Engineer: The surface this minibinder covers is a largely nonpolar patch on a UspA domain-containing protein from seed plants, formed by a strand near the C-terminus and the helices and loops around it.

The target sequence is MAASSSEKQVVVIGIDDSEQSTYALNWALDNFFPSPIFKLVLIHSRPTATSAVGFAGPAAEVLPIVDSDLRKIGARVLETAKQLCINKSVNDVTAEVVEGDPRNVLCDAVDKYRAAMLVVGSHGYGAIKRAVLGSVSDYCAHHAHCTVMIVKKPKIKH

The starting binder is MKIFTLEVLLENGEVLIFVFSKKDPTEREEEEINKTALNFLLFLLGVPTKPSDSVETLFEMAKNHPQVKEIDLYSTN

The two are predicted to dock like this:
Amino acid sequence: MAASSSEKQVVVIGIDDSEQSTYALNWALDNFFPSPIFKLVLIHSRPTATSAVGFAGPAAEVLPIVDSDLRKIGARVLETAKQLCINKSVNDVTAEVVEGDPRNVLCDAVDKYRAAMLVVGSHGYGAIKRAVLGSVSDYCAHHAHCTVMIVKKPKIKH
Amino acid sequence: MKIFTLEVLLENGEVLIFVFSKKDPTEREEEEINKTALNFLLFLLGVPTKPSDSVETLFEMAKNHPQVKEIDLYSTN
Repeated sequence: MAASSSEKQVVVIGIDDSEQSTYALNWALDNFFPSPIFKLVLIHSRPTATSAVGFAGPAAEVLPIVDSDLRKIGARVLETAKQLCINKSVNDVTAEVVEGDPRNVLCDAVDKYRAAMLVVGSHGYGAIKRAVLGSVSDYCAHHAHCTVMIVKKPKIKH
Repeated sequence: MKIFTLEVLLENGEVLIFVFSKKDPTEREEEEINKTALNFLLFLLGVPTKPSDSVETLFEMAKNHPQVKEIDLYSTN
């Protein structure tokens, strides 16, 4: 079956409030655009209040406060990412907050959106070494049903 | 499970890693996986490619690109 020439290739990007994530998003915006063949899907995985507190925290009274804070952080992450896209004239963007573990959320998003690529930032330092992958990037590399691109923030030298 | 990796160190210090995992891939699937990663890289470098370009041709185009300092394409089981 011939593919439609108007069908865009979907790139899913995992975002959070880290410097590594911001670097990866800016990098993707600079390097995938102005190409008309890509559609950008931004996914923020918001942790559950229970996972954020752990078993050491106070029980029921703290959870609503933590949940409220996590929702505010997630909203801020999403709005910041949308503004970056607007600033670079990238308007065909889908952005979504999904509660859960980023490893599962990102792999599920790849399937949901039929992504051609998943882009993630890395906590590792900028050097080529086979053993330097964070837990999310390593999980996605083994489980996502598309090519996973890991962008590492360079160390500034010279 | 076979893991396909394209690792790239750019002259500006950026590191790009493209990874795909597939259980029991056919030779044709392996070729398509490697071509996909190389085509993404070459697109990002602004290098036009043709559907008929072999994995070897794409790799040499990337390896010889002025912005590419080191590049390695490999698979592991």

How do they fit together?

Analyst: All the structures and binding outcomes here come from computation, and none from measurement. The binder's second strand pairs with that target strand: V15, I17 and V19 form backbone hydrogen bonds with target K152, I150 and V148, respectively. From the binder's first helix, F40, F43 and L44 gather around target F32. Each round makes one substitution in the incumbent, the best design so far.

Engineer: What does F40->V do in that helix?

Analyst: Predicted affinity holds about level, and the start remains the incumbent. Phenylalanine touches target F32, F38, A116 and M117, while valine reaches only M117, which binder F18 no longer touches. The ring's wider reach appears dispensable.

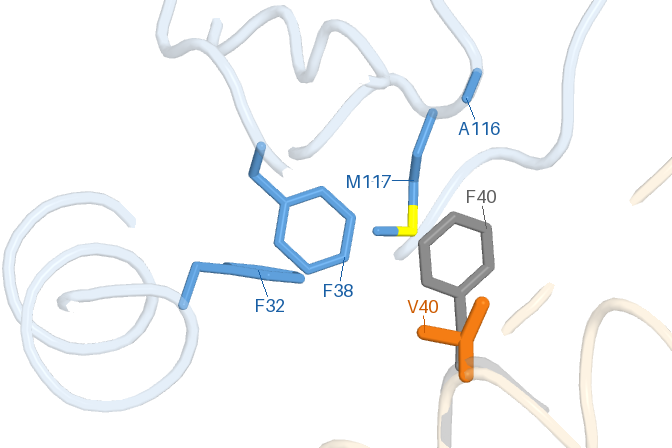
F40->V beside target F32, F38, A116 and M117, with the old side chain gray, the new one orange and target residues blue. Throughout, dashed lines are the polar contacts of just the one model drawn; the text follows the consensus of the predictions, so the two can differ.

Engineer: And E7->W, in the first strand?

Analyst: It is predicted to impair binding. Glutamate rests against target I128, whereas tryptophan lies against K129. Binder I17 also loses its packing with target I150, as does binder Y74 with target R130. A bulky ring may suit this loop less than an acid does.

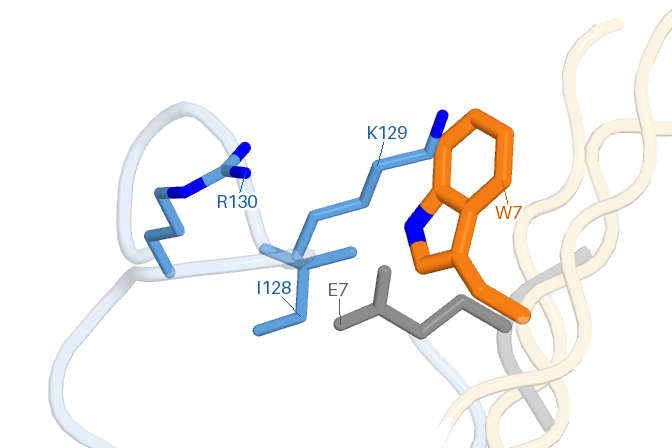
E7->W near target I128, K129 and R130.

Engineer: How does I17->D fare in the pairing strand?

Analyst: Predicted affinity falls sharply. Isoleucine meets target I150 through both its side chain and a backbone hydrogen bond. Aspartate gives these up for a salt bridge with target K152, and the binder sits differently. Charged and poorly suited to strands, it probably disrupts the pairing.

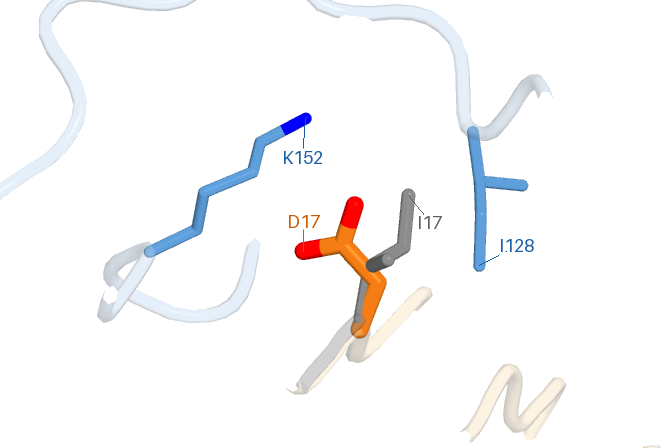
I17->D with target I128 and K152, the old binder overlaid on the new pose.

Engineer: Back in the helix, what about F43->T?

Analyst: The score barely distinguishes it from the incumbent. Phenylalanine spans target F32, S35 and F38, and threonine keeps only F38, so a large side chain seems unnecessary here.

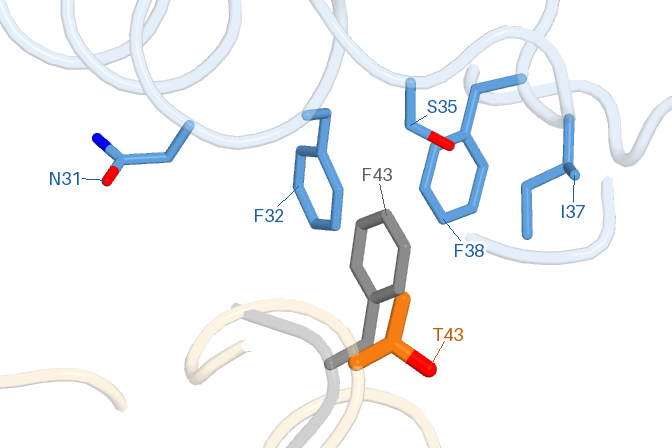
F43->T among target F32, S35 and F38.

Engineer: What happens with E7->I?

Analyst: It is expected to be a much weaker binder. Isoleucine touches target I128 just as glutamate does. Elsewhere, binder E14 gains packing with target W27 and binder F40 leaves target A116, which hardly explains so large a drop. Since both replacements remove the acid, its charge may matter near target K129 and R130.

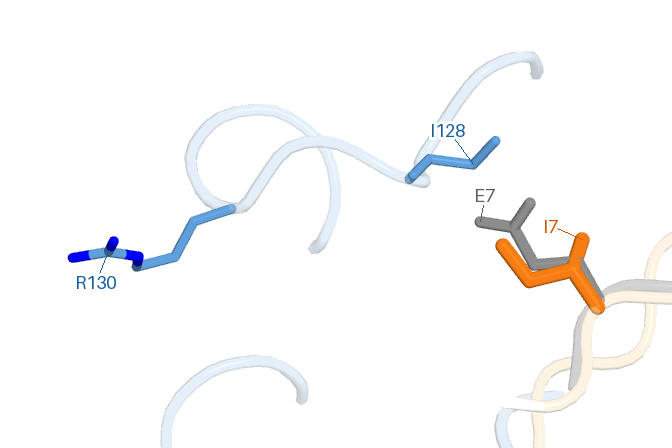
E7->I next to target I128 and R130.

Engineer: And F43->W?

Analyst: That variant is inferior by the score. Tryptophan keeps the contacts with target F32, S35 and F38. Binder S21 gains a hydrogen bond to the backbone of target H142, while binder F40 loses target A116. The larger ring may crowd its neighbours, though the contacts leave the cause unclear.

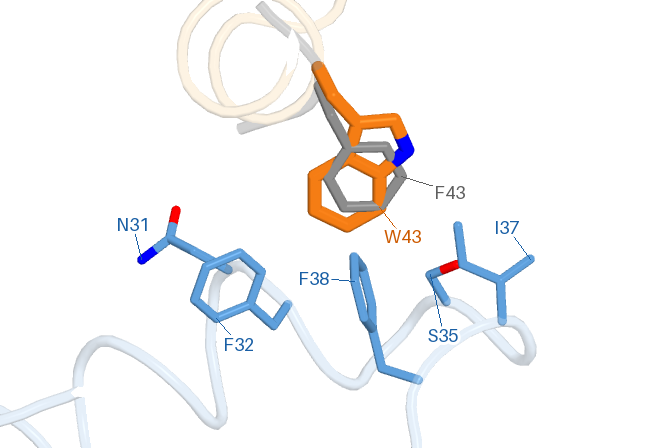
F43->W against target F32, S35 and F38.

Engineer: What does F18->K do in the pairing strand?

Analyst: It is predicted to impair binding severely. Phenylalanine covers target M117, T147 and M149, and lysine retains only T147 and M149. Packing also disappears between binder S21 and target H142, and between binder F40 and target A116. Burying a charge on this mostly nonpolar surface is probably costly.

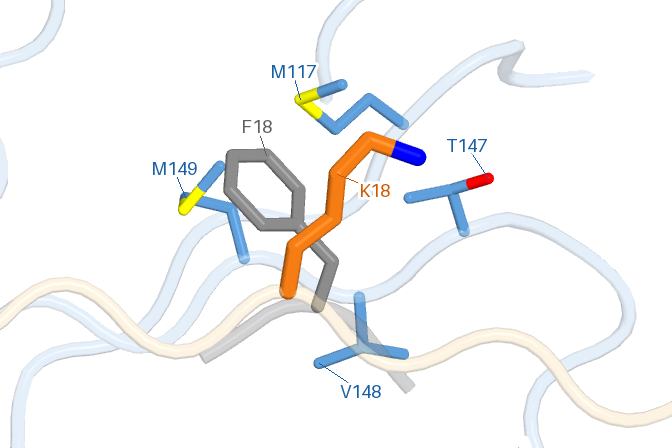
F18->K over target M117, T147 and M149.

Engineer: How about F43->I?

Analyst: Predicted binding is essentially unchanged, so the start is still the incumbent. Like threonine, isoleucine keeps target F38 and lets go of F32 and S35. This position seems to accept shrinking more readily than growth.

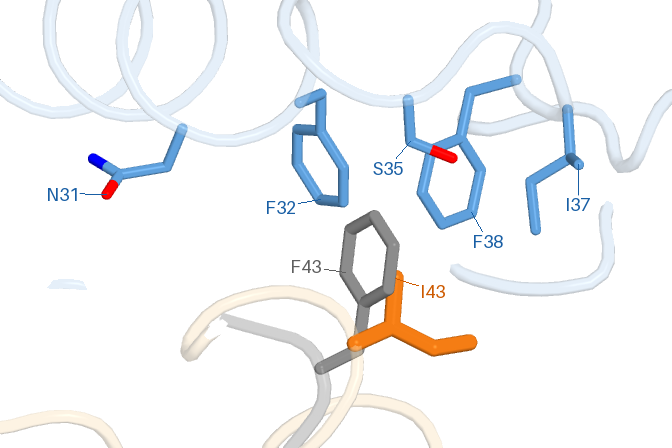
F43->I alongside target F32, S35 and F38.

Engineer: At the beginning of the pairing strand, what comes of E14->K?

Analyst: It makes a poorer predicted binder. Glutamate hydrogen-bonds to target Y23 and W27 and touches P154, while lysine only leans on W27. Further along, binder L16 and I17 lose packing with target M149 and I150. A positive charge may be unwelcome so near target K152.

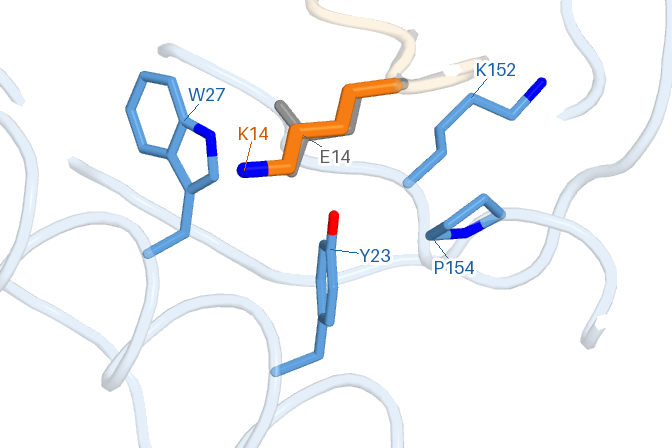
E14->K near target Y23, W27, K152 and P154.

Engineer: And L16->E, on the same strand?

Analyst: Predicted affinity falls. Leucine nestles among target W27, M149 and V151, but glutamate reaches only M149, and binder I17 stops packing against target I150. These hydrophobic neighbours likely offer a carboxylate little in return for the water it sheds.

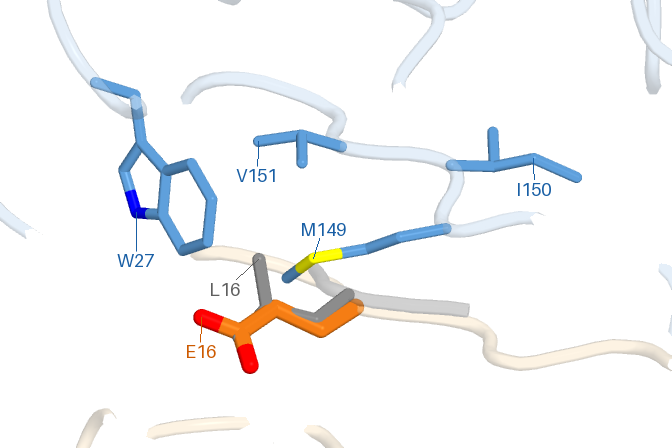
L16->E among target W27, M149 and V151.

Engineer: What about E14->I?

Analyst: It is predicted to improve binding, and the variant becomes the incumbent. Isoleucine gives up the hydrogen bonds to target Y23 and W27, lies against Y23 and keeps P154. Binder L16 loses target M149, and binder Y74 its packing with target R130. Lysine forfeits the same hydrogen bonds with the opposite result, suggesting that nonpolar packing against the tyrosine and proline rings is what helps.

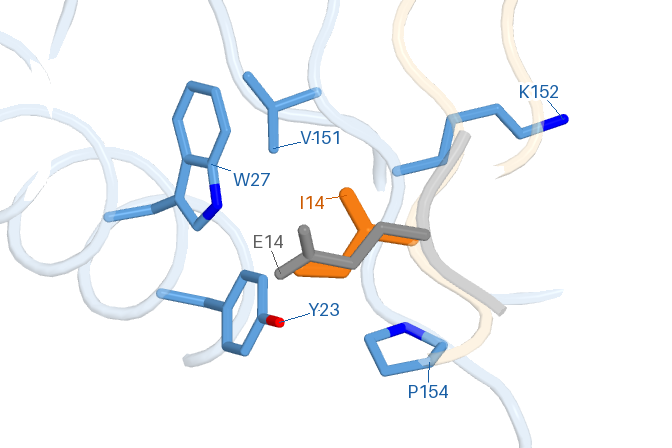
E14->I beside target Y23, W27 and P154.

Engineer: With I14 carried forward, what does I3->L do in the first strand?

Analyst: Predicted affinity hardly moves, and I3 stays. Leucine keeps target H142 and adds A141. Binder V19 and S21 gain contacts too, while binder F40 loses target F38. Either aliphatic side chain seems adequate.

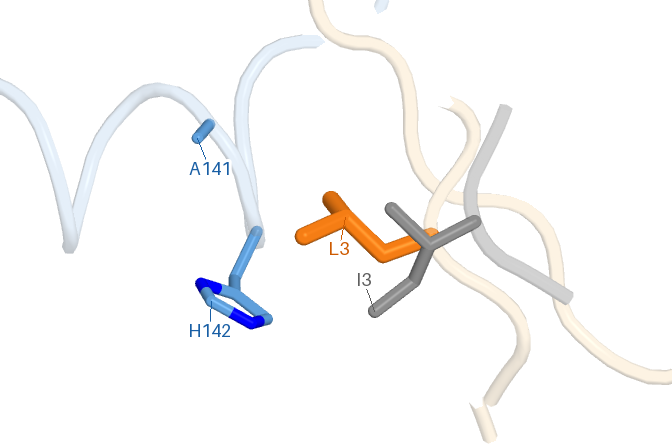
I3->L next to target A141 and H142.

Engineer: How does I17->M compare?

Analyst: It is about even by the score and is not kept. In the incumbent, I17 holds target I150 only through the backbone hydrogen bond. Methionine preserves that bond and adds side-chain packing there. Set beside the aspartate result, this suggests that intact pairing matters more than extra packing.

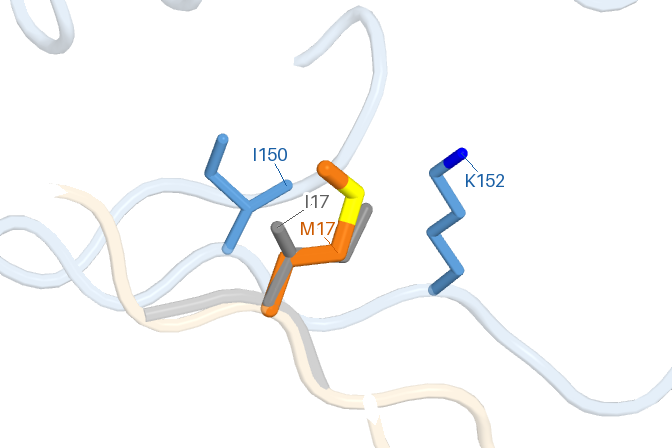
I17->M with target I150 and K152.

Engineer: And S21->L, at the far end of the pairing strand?

Analyst: The result is a far poorer predicted binder. Serine hydrogen-bonds to the backbone of target A141 and touches H142. Leucine still touches H142 but has no hydroxyl for the bond. Binder I3 also loses target H142, and binder F43 loses target F32. A small polar side chain probably anchors this end, though the lost bond and added bulk cannot be separated.

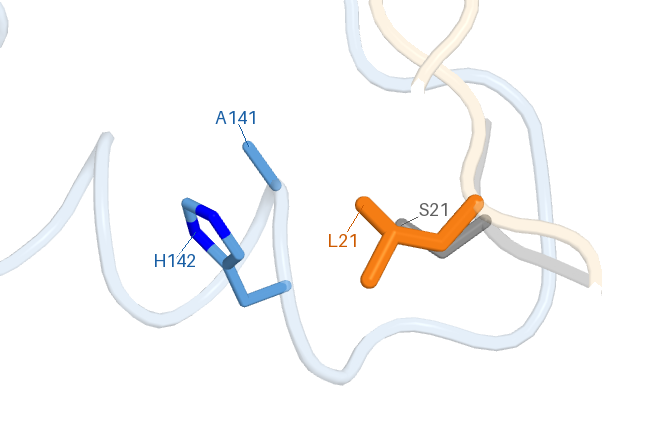
S21->L by target A141 and H142.

Engineer: Next door, what does F20->M give?

Analyst: It is expected to bind about as well, and F20 remains. Both side chains rest on target C146 and T147, so a flexible nonpolar chain can apparently stand in for the ring.

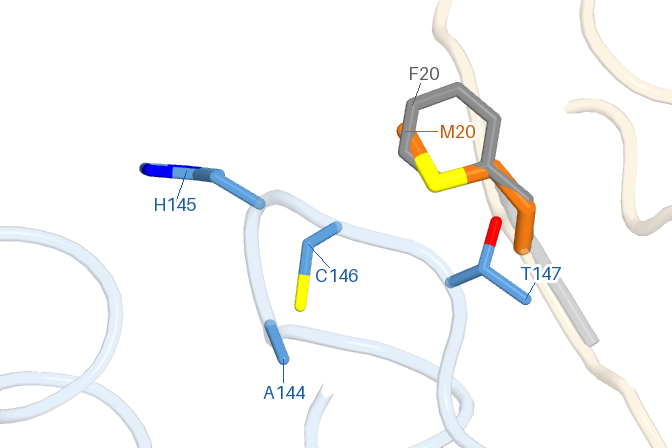
F20->M over target H145, C146 and T147.

Engineer: And the same exchange at F18->M?

Analyst: That is expected to be a weaker binder. Like lysine, methionine keeps target T147 and M149 but loses M117. That contact also vanishes in the F40->V round without penalty, so the broad, rigid shape of phenylalanine may matter more than reaching M117.

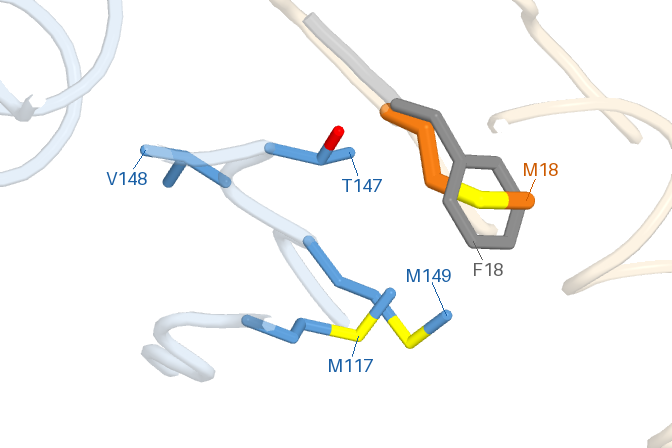
F18->M against target M117, T147 and M149.

Engineer: What about E30->S, earlier in the helix?

Analyst: Predicted binding stays much the same, and the incumbent stands. Neither residue makes lasting contact with the target. Binder E7 gains a hydrogen bond to the backbone of target R130, with no evident benefit.

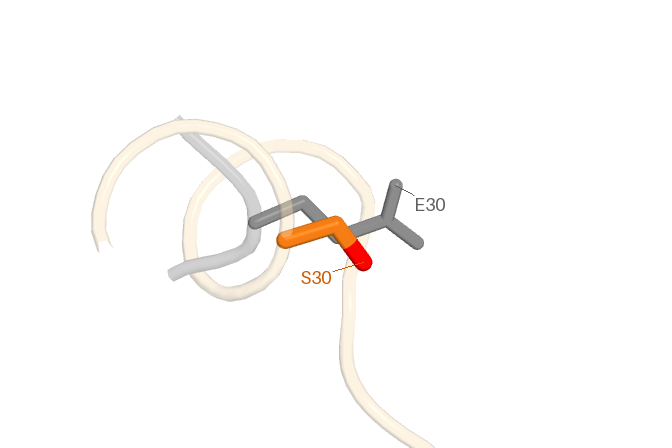
E30->S, with no target residue near enough to draw.

Engineer: How does F40->Y fare?

Analyst: It roughly ties with the incumbent by the score, so F40 stays. Tyrosine keeps target F38 and M117, loses A116 and hydrogen-bonds to Q9. The new bond may merely replace one the hydroxyl would make with water.

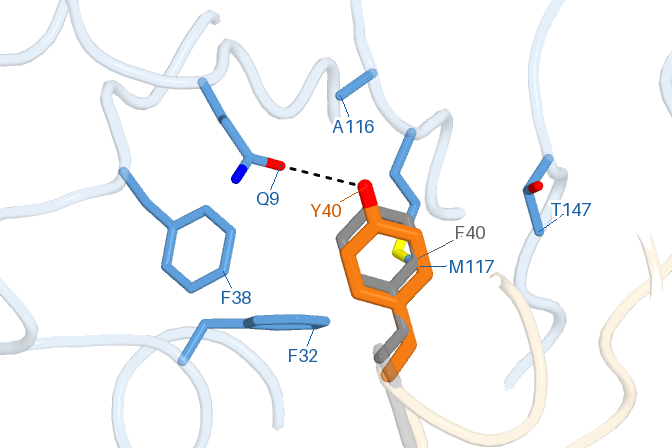
F40->Y among target Q9, F38, A116 and M117.

Engineer: And L44->A, a turn further along the helix?

Analyst: Predicted affinity rises, making this variant the incumbent. Leucine contacts target W27, N31 and F32, while alanine keeps the aromatic pair and clears N31. Alanine favors helices, and its small size may let this one settle more comfortably, but the contacts alone do not establish why it helps.

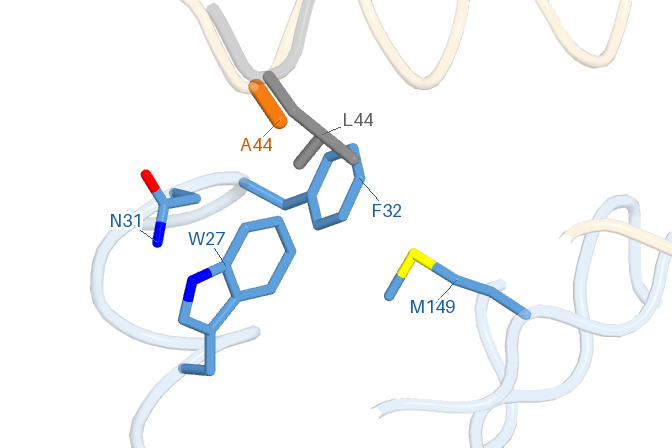
L44->A facing target W27, N31 and F32.

Engineer: Which design is best overall?

Analyst: The one carrying E14->I and L44->A. It is far superior to the start by the score, and its interface is predicted with confidence.

Its sequence is MKIFTLEVLLENGIVLIFVFSKKDPTEREEEEINKTALNFLLFALGVPTKPSDSVETLFEMAKNHPQVKEIDLYSTN

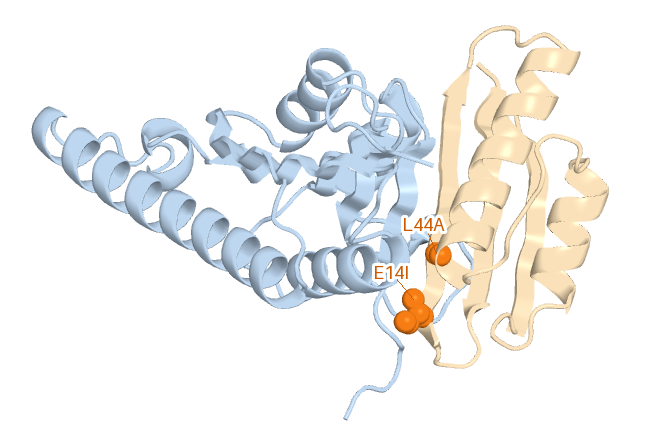
The whole final complex, with the target pale blue, the binder pale orange and the side chains from E14->I and L44->A as orange spheres.

Engineer: So what does this target want from a binder?

Analyst: The predictions favor a strand that pairs through binder V15, I17 and V19 with target K152, I150 and V148. Along it they favor nonpolar side chains: isoleucine at 14 against target Y23 and P154, leucine at 16 against target W27 and V151, and phenylalanine at 18 over target T147 and M149. Polar residues are preferred at binder 21, where serine bonds to the backbone of target A141, and at binder 7, where glutamate lies beside target I128.

In the helix, they favor alanine at 44 against target W27 and F32, and tolerate smaller residues at 40 or 43. Binder positions 3, 17 and 20 accept similar nonpolar replacements. The predictions argue against lysine at 14 or 18, acids at 16 or 17, large hydrophobic residues at 7 or 21, and tryptophan at 43.